User: The target is an anti-anti-sigma regulatory factor from Acidobacteriota, possibly a single domain of it. Its site is a mostly helical surface mixing hydrophobic and charged side chains, and the binder is a nanobody.

Target sequence: MERLPSGGRQEPPGMTEAAVVYAGNYLNRLSGERIERECRLRLEAGCRTLIVNFRDTELVNSIGISILLGIIDIAQQYNASVTFAEVNAQTAALFEMLGLTRYVSLVQGESATNGPRPIWPMDC

Starting nanobody: QVQLVESGGALVQPGGSLRLSCAASGFTVSKYYMRWYRQAPGKEREWVAGMASILAFTSYEDSVKGRFTISRDDARNTVYLQMNSLKPEDTAVYYCNVFLSREYWGQGTQVTVSS

How should I read the results?

Model: Structures and effects on binding alike are computed from a model of the interface, and none is measured. All mutations are in the nanobody, and numbering is sequential along each chain, not by an antibody scheme.

User: What happens with tyrosine 33 to arginine, leucine 55 to valine and arginine 102 to leucine?

Model: This variant is predicted to be strongly deleterious. Originally, Tyr33 in CDR1 hydrogen-bonds to target Ser66 and lies against Gly70, Leu55 in CDR2 meets target Tyr103, and Arg102 in CDR3 has no stable partner. The mutated nanobody cannot be placed reliably, perhaps because arginine fits poorly where a flat ring lay.

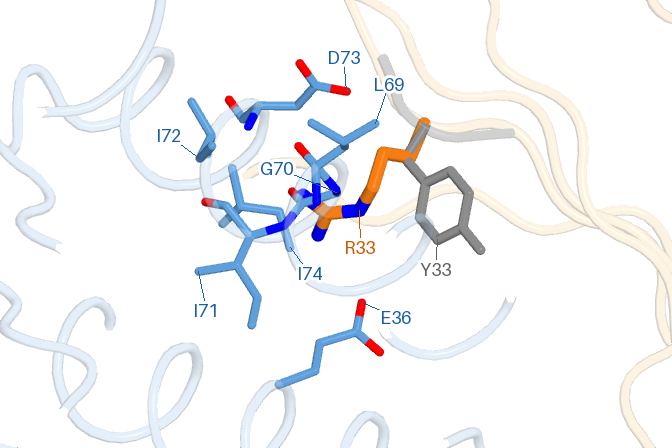
Tyrosine 33 to arginine, overlaid on the earlier pose near target Gly70 and Asp73, with the old side chain gray, the new one orange and target residues blue. In every panel, a dashed line is a polar contact in that particular model; the text goes by what most predictions agree on, which may be fewer bonds.

User: And tyrosine 32 to tryptophan, tyrosine 33 to threonine and serine 53 to tyrosine?

Model: These are also predicted to be strongly deleterious relative to the start. There, Tyr32 in CDR1 hydrogen-bonds to target Gln77, and the backbone of Ser53 in CDR2 to target Asp73. No dependable arrangement emerges afterward, so the new contacts are unknown.

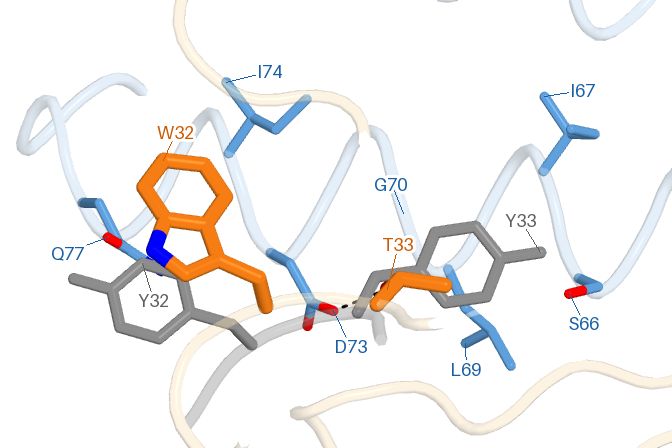
Tyrosine 33 to threonine and tyrosine 32 to tryptophan, near target Ser66, Gly70 and Gln77.

User: What about glycine 50 to tyrosine, phenylalanine 99 to asparagine and serine 101 to asparagine?

Model: The combination is predicted to be deleterious. Tyr50 in CDR2 reaches target Glu33 and Ile67. In CDR3, Asn99 replaces ring packing against target Arg40 with hydrogen bonds to it and Glu36, while Asn101 adds a backbone bond to target Gln77. However, binder Tyr33 loses its bond to target Ser66, and binder Leu55 leaves target Tyr103, which may outweigh the gains.

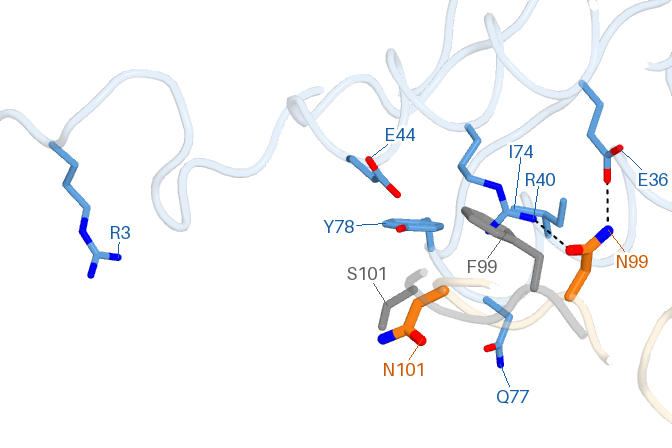
Phenylalanine 99 to asparagine and serine 101 to asparagine, near target Glu36, Arg40 and Tyr78.

User: How about tyrosine 32 to serine, arginine 35 to glycine and phenylalanine 57 to histidine?

Model: A strongly deleterious effect is predicted, with no trustworthy placement. Glycine cannot make the salt bridge from CDR1's Arg35 to target Glu36. Histidine is also more polar than CDR2's Phe57, which covers target Ile65, Ser66 and Leu69. Either change, or losing the Tyr32 ring, could be responsible.

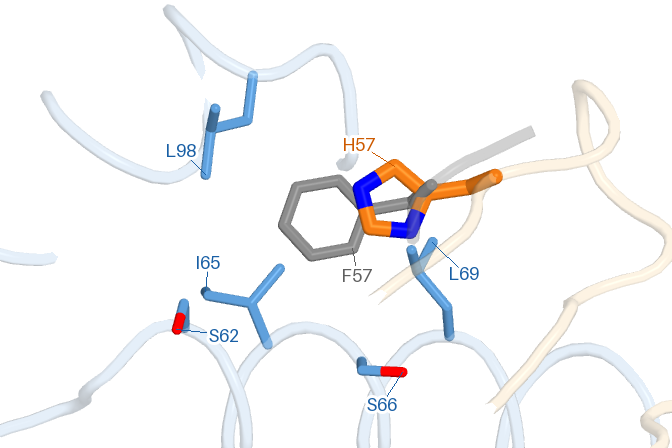
Phenylalanine 57 to histidine, beside target Ile65, Ser66 and Leu69.

User: What do serine 53 to alanine, phenylalanine 57 to tyrosine and leucine 100 to threonine do?

Model: They are predicted to be strongly beneficial, making this the best design so far. Tyr57 keeps the old ring's contacts and extends to target Ser62 and Leu98. Ala53 retains the backbone bond to target Asp73, and binder Ile54 adds another. Thr100 in CDR3 remains peripheral, while binder Ser101 loses its backbone bond to target Tyr78. A better seated CDR2 is a plausible cause, though no mutation is tested alone.

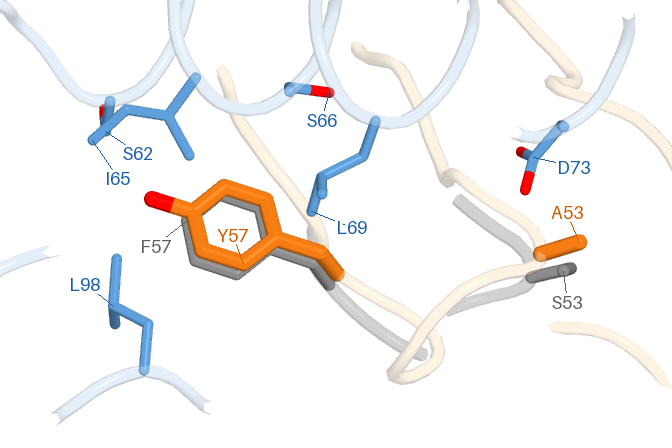
Phenylalanine 57 to tyrosine and serine 53 to alanine, with target Ser62, Leu69, Asp73 and Leu98.

User: From there, what about tyrosine 32 to tryptophan, tyrosine 33 to valine and serine 59 to isoleucine?

Model: That set is predicted to be strongly deleterious. In the best design so far, binder Tyr32 rests on target Ile74 and Gln77, while Tyr33 and CDR2's Ser59 both hydrogen-bond to target Ser66. Valine and isoleucine lack the hydroxyls for those bonds, which may be why the model finds no convincing complex.

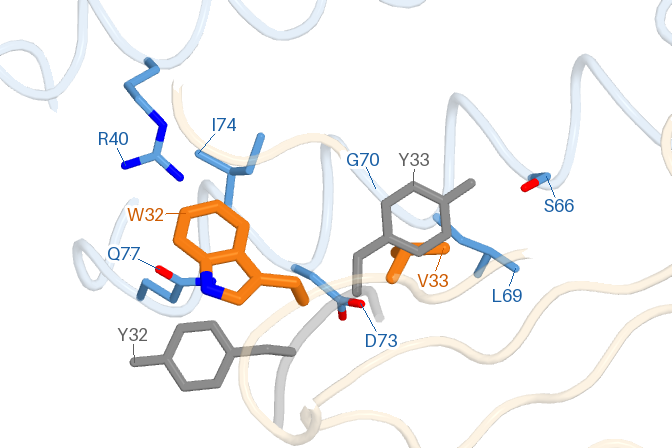
Tyrosine 33 to valine and tyrosine 32 to tryptophan, near target Ser66, Ile74 and Gln77.

User: And alanine 53 to histidine with phenylalanine 99 to serine?

Model: The pair is predicted to be strongly deleterious. His53 keeps its backbone bond and leans on target Asp73, but binder Ile54 loses its own bond there. Ser99 still touches target Ile74 and hydrogen-bonds to Arg40, possibly a poor substitute for an aromatic face against that arginine.

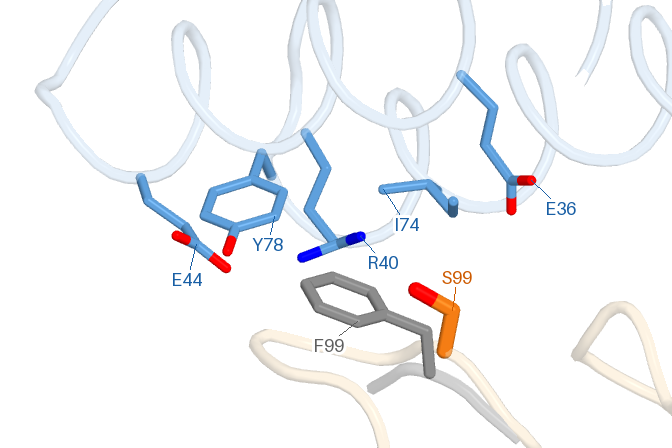
Phenylalanine 99 to serine, beside target Arg40 and Ile74.

User: What comes of alanine 56 to serine and arginine 102 to lysine?

Model: This variant is predicted to be beneficial, and both mutations carry forward. Position 56 in CDR2 has no consistent partner before or after, and Lys102 only grazes target Glu44, though their charges are complementary. Binder Tyr37 gains a hydrogen bond to target Glu33, so the benefit may be indirect.

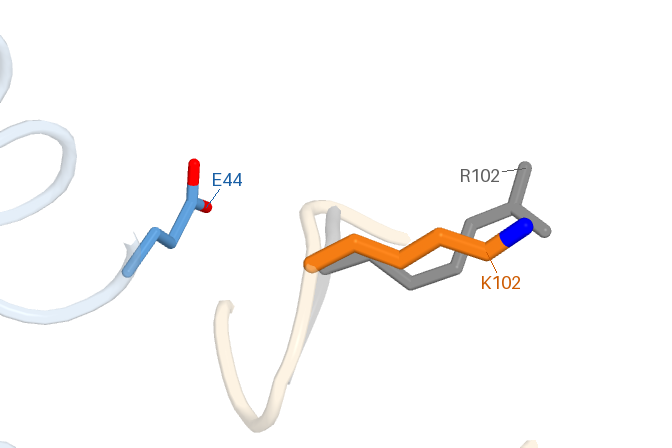
Arginine 102 to lysine, near target Glu44.

User: What is the effect of lysine 31 to serine and phenylalanine 99 to aspartate?

Model: It is predicted to be strongly deleterious. Lys31 in CDR1 only skims target Asp73 and Gln77, whereas Phe99 sits against target Arg40 and Ile74. The variant has no reliable binding position. Aspartate could in principle pair with the arginine, but losing the ring and putting a charge beside an isoleucine may cost more.

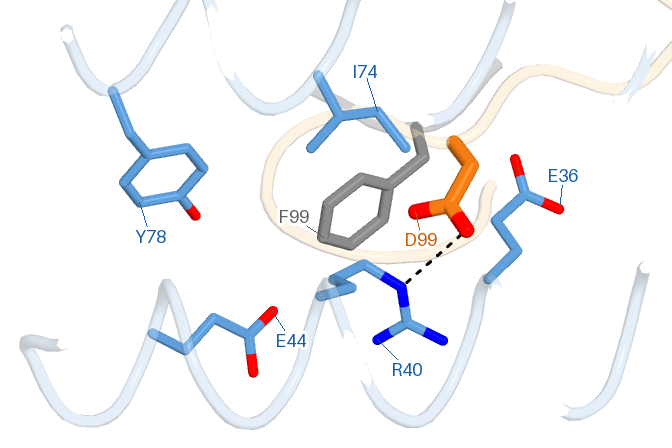
Phenylalanine 99 to aspartate, near target Glu36, Arg40 and Ile74.

User: How do threonine 100 to aspartate, lysine 102 to arginine and glutamate 103 to aspartate fare?

Model: Together they are predicted to be strongly deleterious. Asp100 merely brushes target Gln77, and binder Arg102 loses the faint contact with target Glu44. Asp103 forms a salt bridge to target Arg40 that the glutamate lacked, so these CDR3 contacts do not explain the drop.

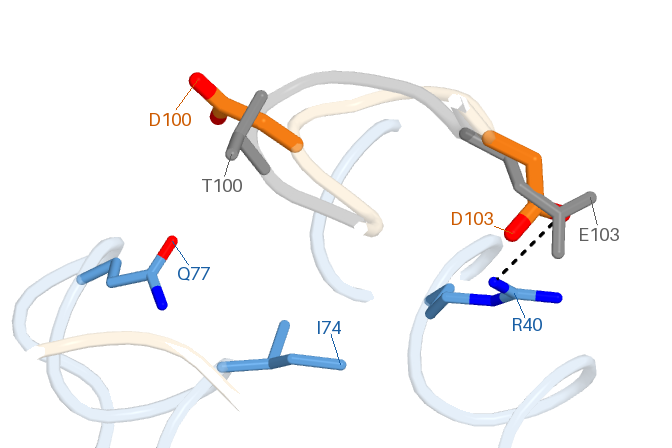
Threonine 100 to aspartate and glutamate 103 to aspartate, with target Arg40, Ile74 and Gln77.

User: What about tyrosine 32 to histidine and tyrosine 33 to phenylalanine?

Model: These mutations are predicted to be deleterious. Phe33 still covers target Ser66, Ile67 and Gly70, but has no hydroxyl to bond with the serine. His32 gives up the packing on target Ile74 and hardly reaches Gln77, and binder Ile54 loses its backbone bond to target Asp73. Unlike the variants with arginine, threonine or valine at 33, this one keeps a defined position, suggesting that the ring helps seat the nanobody.

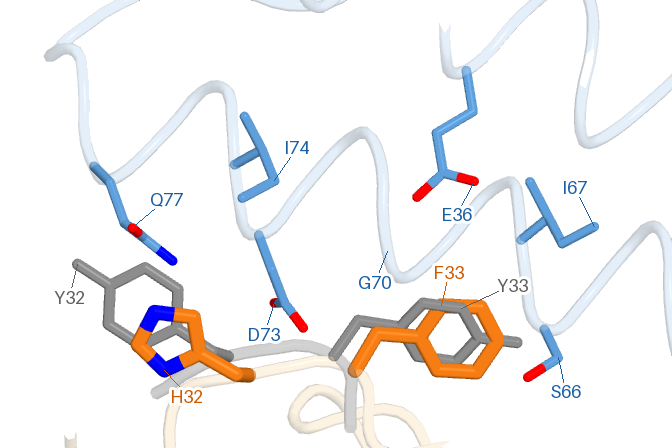
Tyrosine 33 to phenylalanine and tyrosine 32 to histidine, near target Ser66, Gly70 and Gln77.

User: And phenylalanine 99 to methionine with glutamate 103 to phenylalanine?

Model: The predicted effect is deleterious. Met99 keeps the contacts with target Arg40 and Ile74 and adds Glu36, while Phe103 only just reaches the target's surface. Binder Tyr37 loses its bond to target Glu33. A flexible chain may fill this spot less well than a rigid ring, although the two mutations cannot be separated.

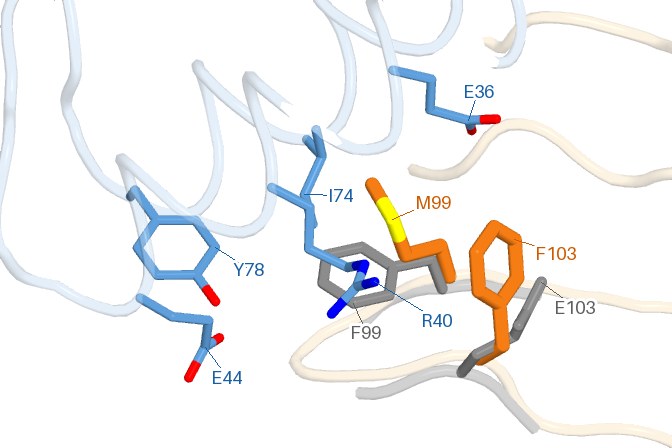
Phenylalanine 99 to methionine and glutamate 103 to phenylalanine, near target Glu36, Arg40 and Ile74.

User: What happens with threonine 100 to leucine and lysine 102 to arginine?

Model: Restoring these two starting residues is predicted to be strongly deleterious. Before and after, binder position 100 lightly touches target Ile74 and Tyr78, and position 102 grazes target Glu44. The contacts offer no explanation, but at least one of the earlier mutations here appears to matter.

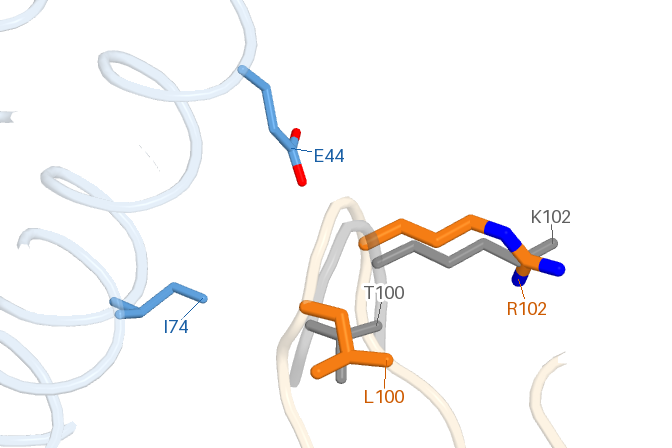
Threonine 100 to leucine and lysine 102 to arginine, with target Glu44 and Ile74.

User: How about leucine 55 to phenylalanine and serine 101 to aspartate?

Model: Compared with the best design so far, this is predicted to be strongly deleterious. Phe55 stays on target Tyr103 but trades target Leu100 for Gly99, perhaps a poorer hydrophobic fit. Asp101, like the serine, sits at the fringe of target Glu44 and Tyr78, where the two acids could repel each other.

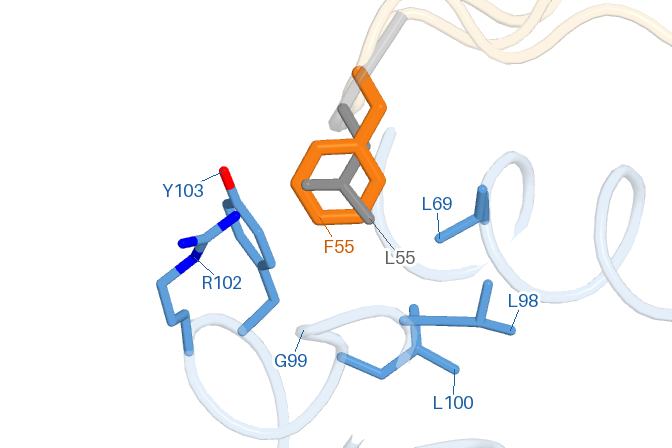
Leucine 55 to phenylalanine, beside target Gly99, Leu100 and Tyr103.

User: What do alanine 53 to glycine and serine 101 to asparagine do?

Model: They are predicted to be beneficial, and this variant becomes the best design so far. Gly53 preserves the backbone bond to target Asp73, and Asn101 only brushes target Glu44. Elsewhere, binder Lys31 settles against target Gln77 and binder Leu55 against target Leu69, though the bond from binder Tyr37 to target Glu33 disappears. Glycine's backbone freedom may let CDR2 fit more closely, but the asparagine could contribute too.

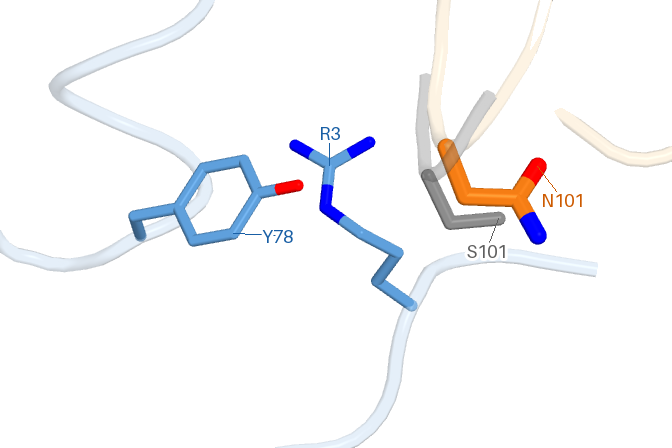
Serine 101 to asparagine, with target Arg3 and Tyr78.

User: And glycine 53 to arginine with asparagine 101 to arginine?

Model: The two arginines are predicted to be strongly deleterious. Arg53 forms a salt bridge with target Asp73 and a hydrogen bond to Gln76, while Arg101 bonds to target Gln77 and Tyr78. Yet binder positions 53 and 54 both lose their backbone bonds to target Asp73, Lys31 comes off target Gln77, and Tyr32 off target Ile74. The long side chains may gain their contacts by displacing more useful ones.

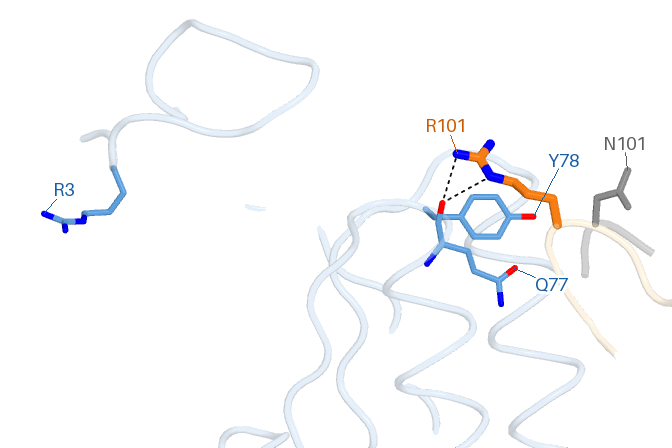
Asparagine 101 to arginine, near target Gln77 and Tyr78.

User: What about isoleucine 54 to proline and tyrosine 57 to arginine?

Model: A strongly deleterious result is predicted, without a credible complex. Binder Ile54 normally nestles among target Leu69, Ile72 and Tyr103, and proline lacks the amide hydrogen that its backbone bond to target Asp73 probably needs. Arginine at 57 would bring a charge to the hydrophobic patch of target Ile65, Leu69 and Leu98. Either could unseat CDR2.

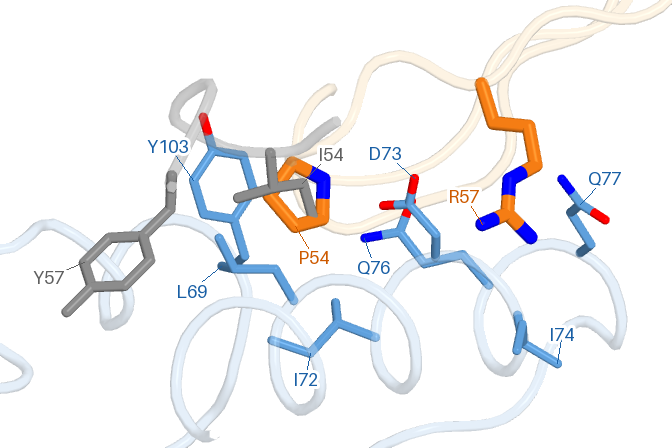
Isoleucine 54 to proline and tyrosine 57 to arginine, with target Leu69, Ile72, Asp73 and Tyr103.

User: Which design is best overall?

Model: It is the one combining serine 53 to glycine, alanine 56 to serine, phenylalanine 57 to tyrosine, leucine 100 to threonine, serine 101 to asparagine and arginine 102 to lysine. Together these are predicted to be strongly beneficial over the start, and the interface is modelled with confidence.

Final nanobody: QVQLVESGGALVQPGGSLRLSCAASGFTVSKYYMRWYRQAPGKEREWVAGMAGILSYTSYEDSVKGRFTISRDDARNTVYLQMNSLKPEDTAVYYCNVFTNKEYWGQGTQVTVSS

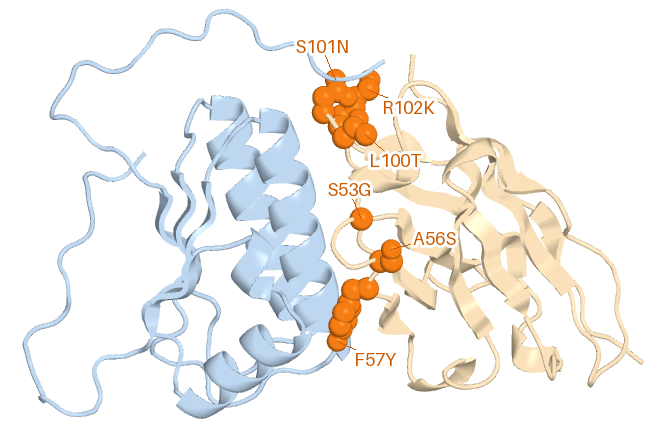
The whole final complex, with the target pale blue, the binder pale orange and the side chains that differ from the start as orange spheres.

User: So what does this target want from a binder?

Model: The predictions favor aromatic and aliphatic side chains along the target's helical stretch from Ile63 to Gln77. In CDR1, that means Tyr32 on target Ile74 and Gln77, and Tyr33 lying over target Gly70 and bonding to Ser66. In CDR2, Ile54, Leu55 and Tyr57 surround target Leu69, while Ser59 offers another hydroxyl to target Ser66. A small residue is favored at binder position 53, apparently letting the loop's backbone bond to target Asp73. Around this core, binder Arg35 pairs with target Glu36, framework Trp47 covers target Arg29 and Ile63, and binder Phe99 rests on target Arg40.

The predictions disfavor variants that replace either CDR1 tyrosine or Phe99, put a bulky residue at 53, place proline at 54 or histidine or arginine at 57, or add acids at 100 or 101. They also favor keeping binder Thr100 and Lys102, despite their faint contacts. Because the mutations come in groups, each preference is an inference. Across them, a new salt bridge or hydrogen bond is no assurance of better predicted binding, especially when existing packing or backbone bonds are lost.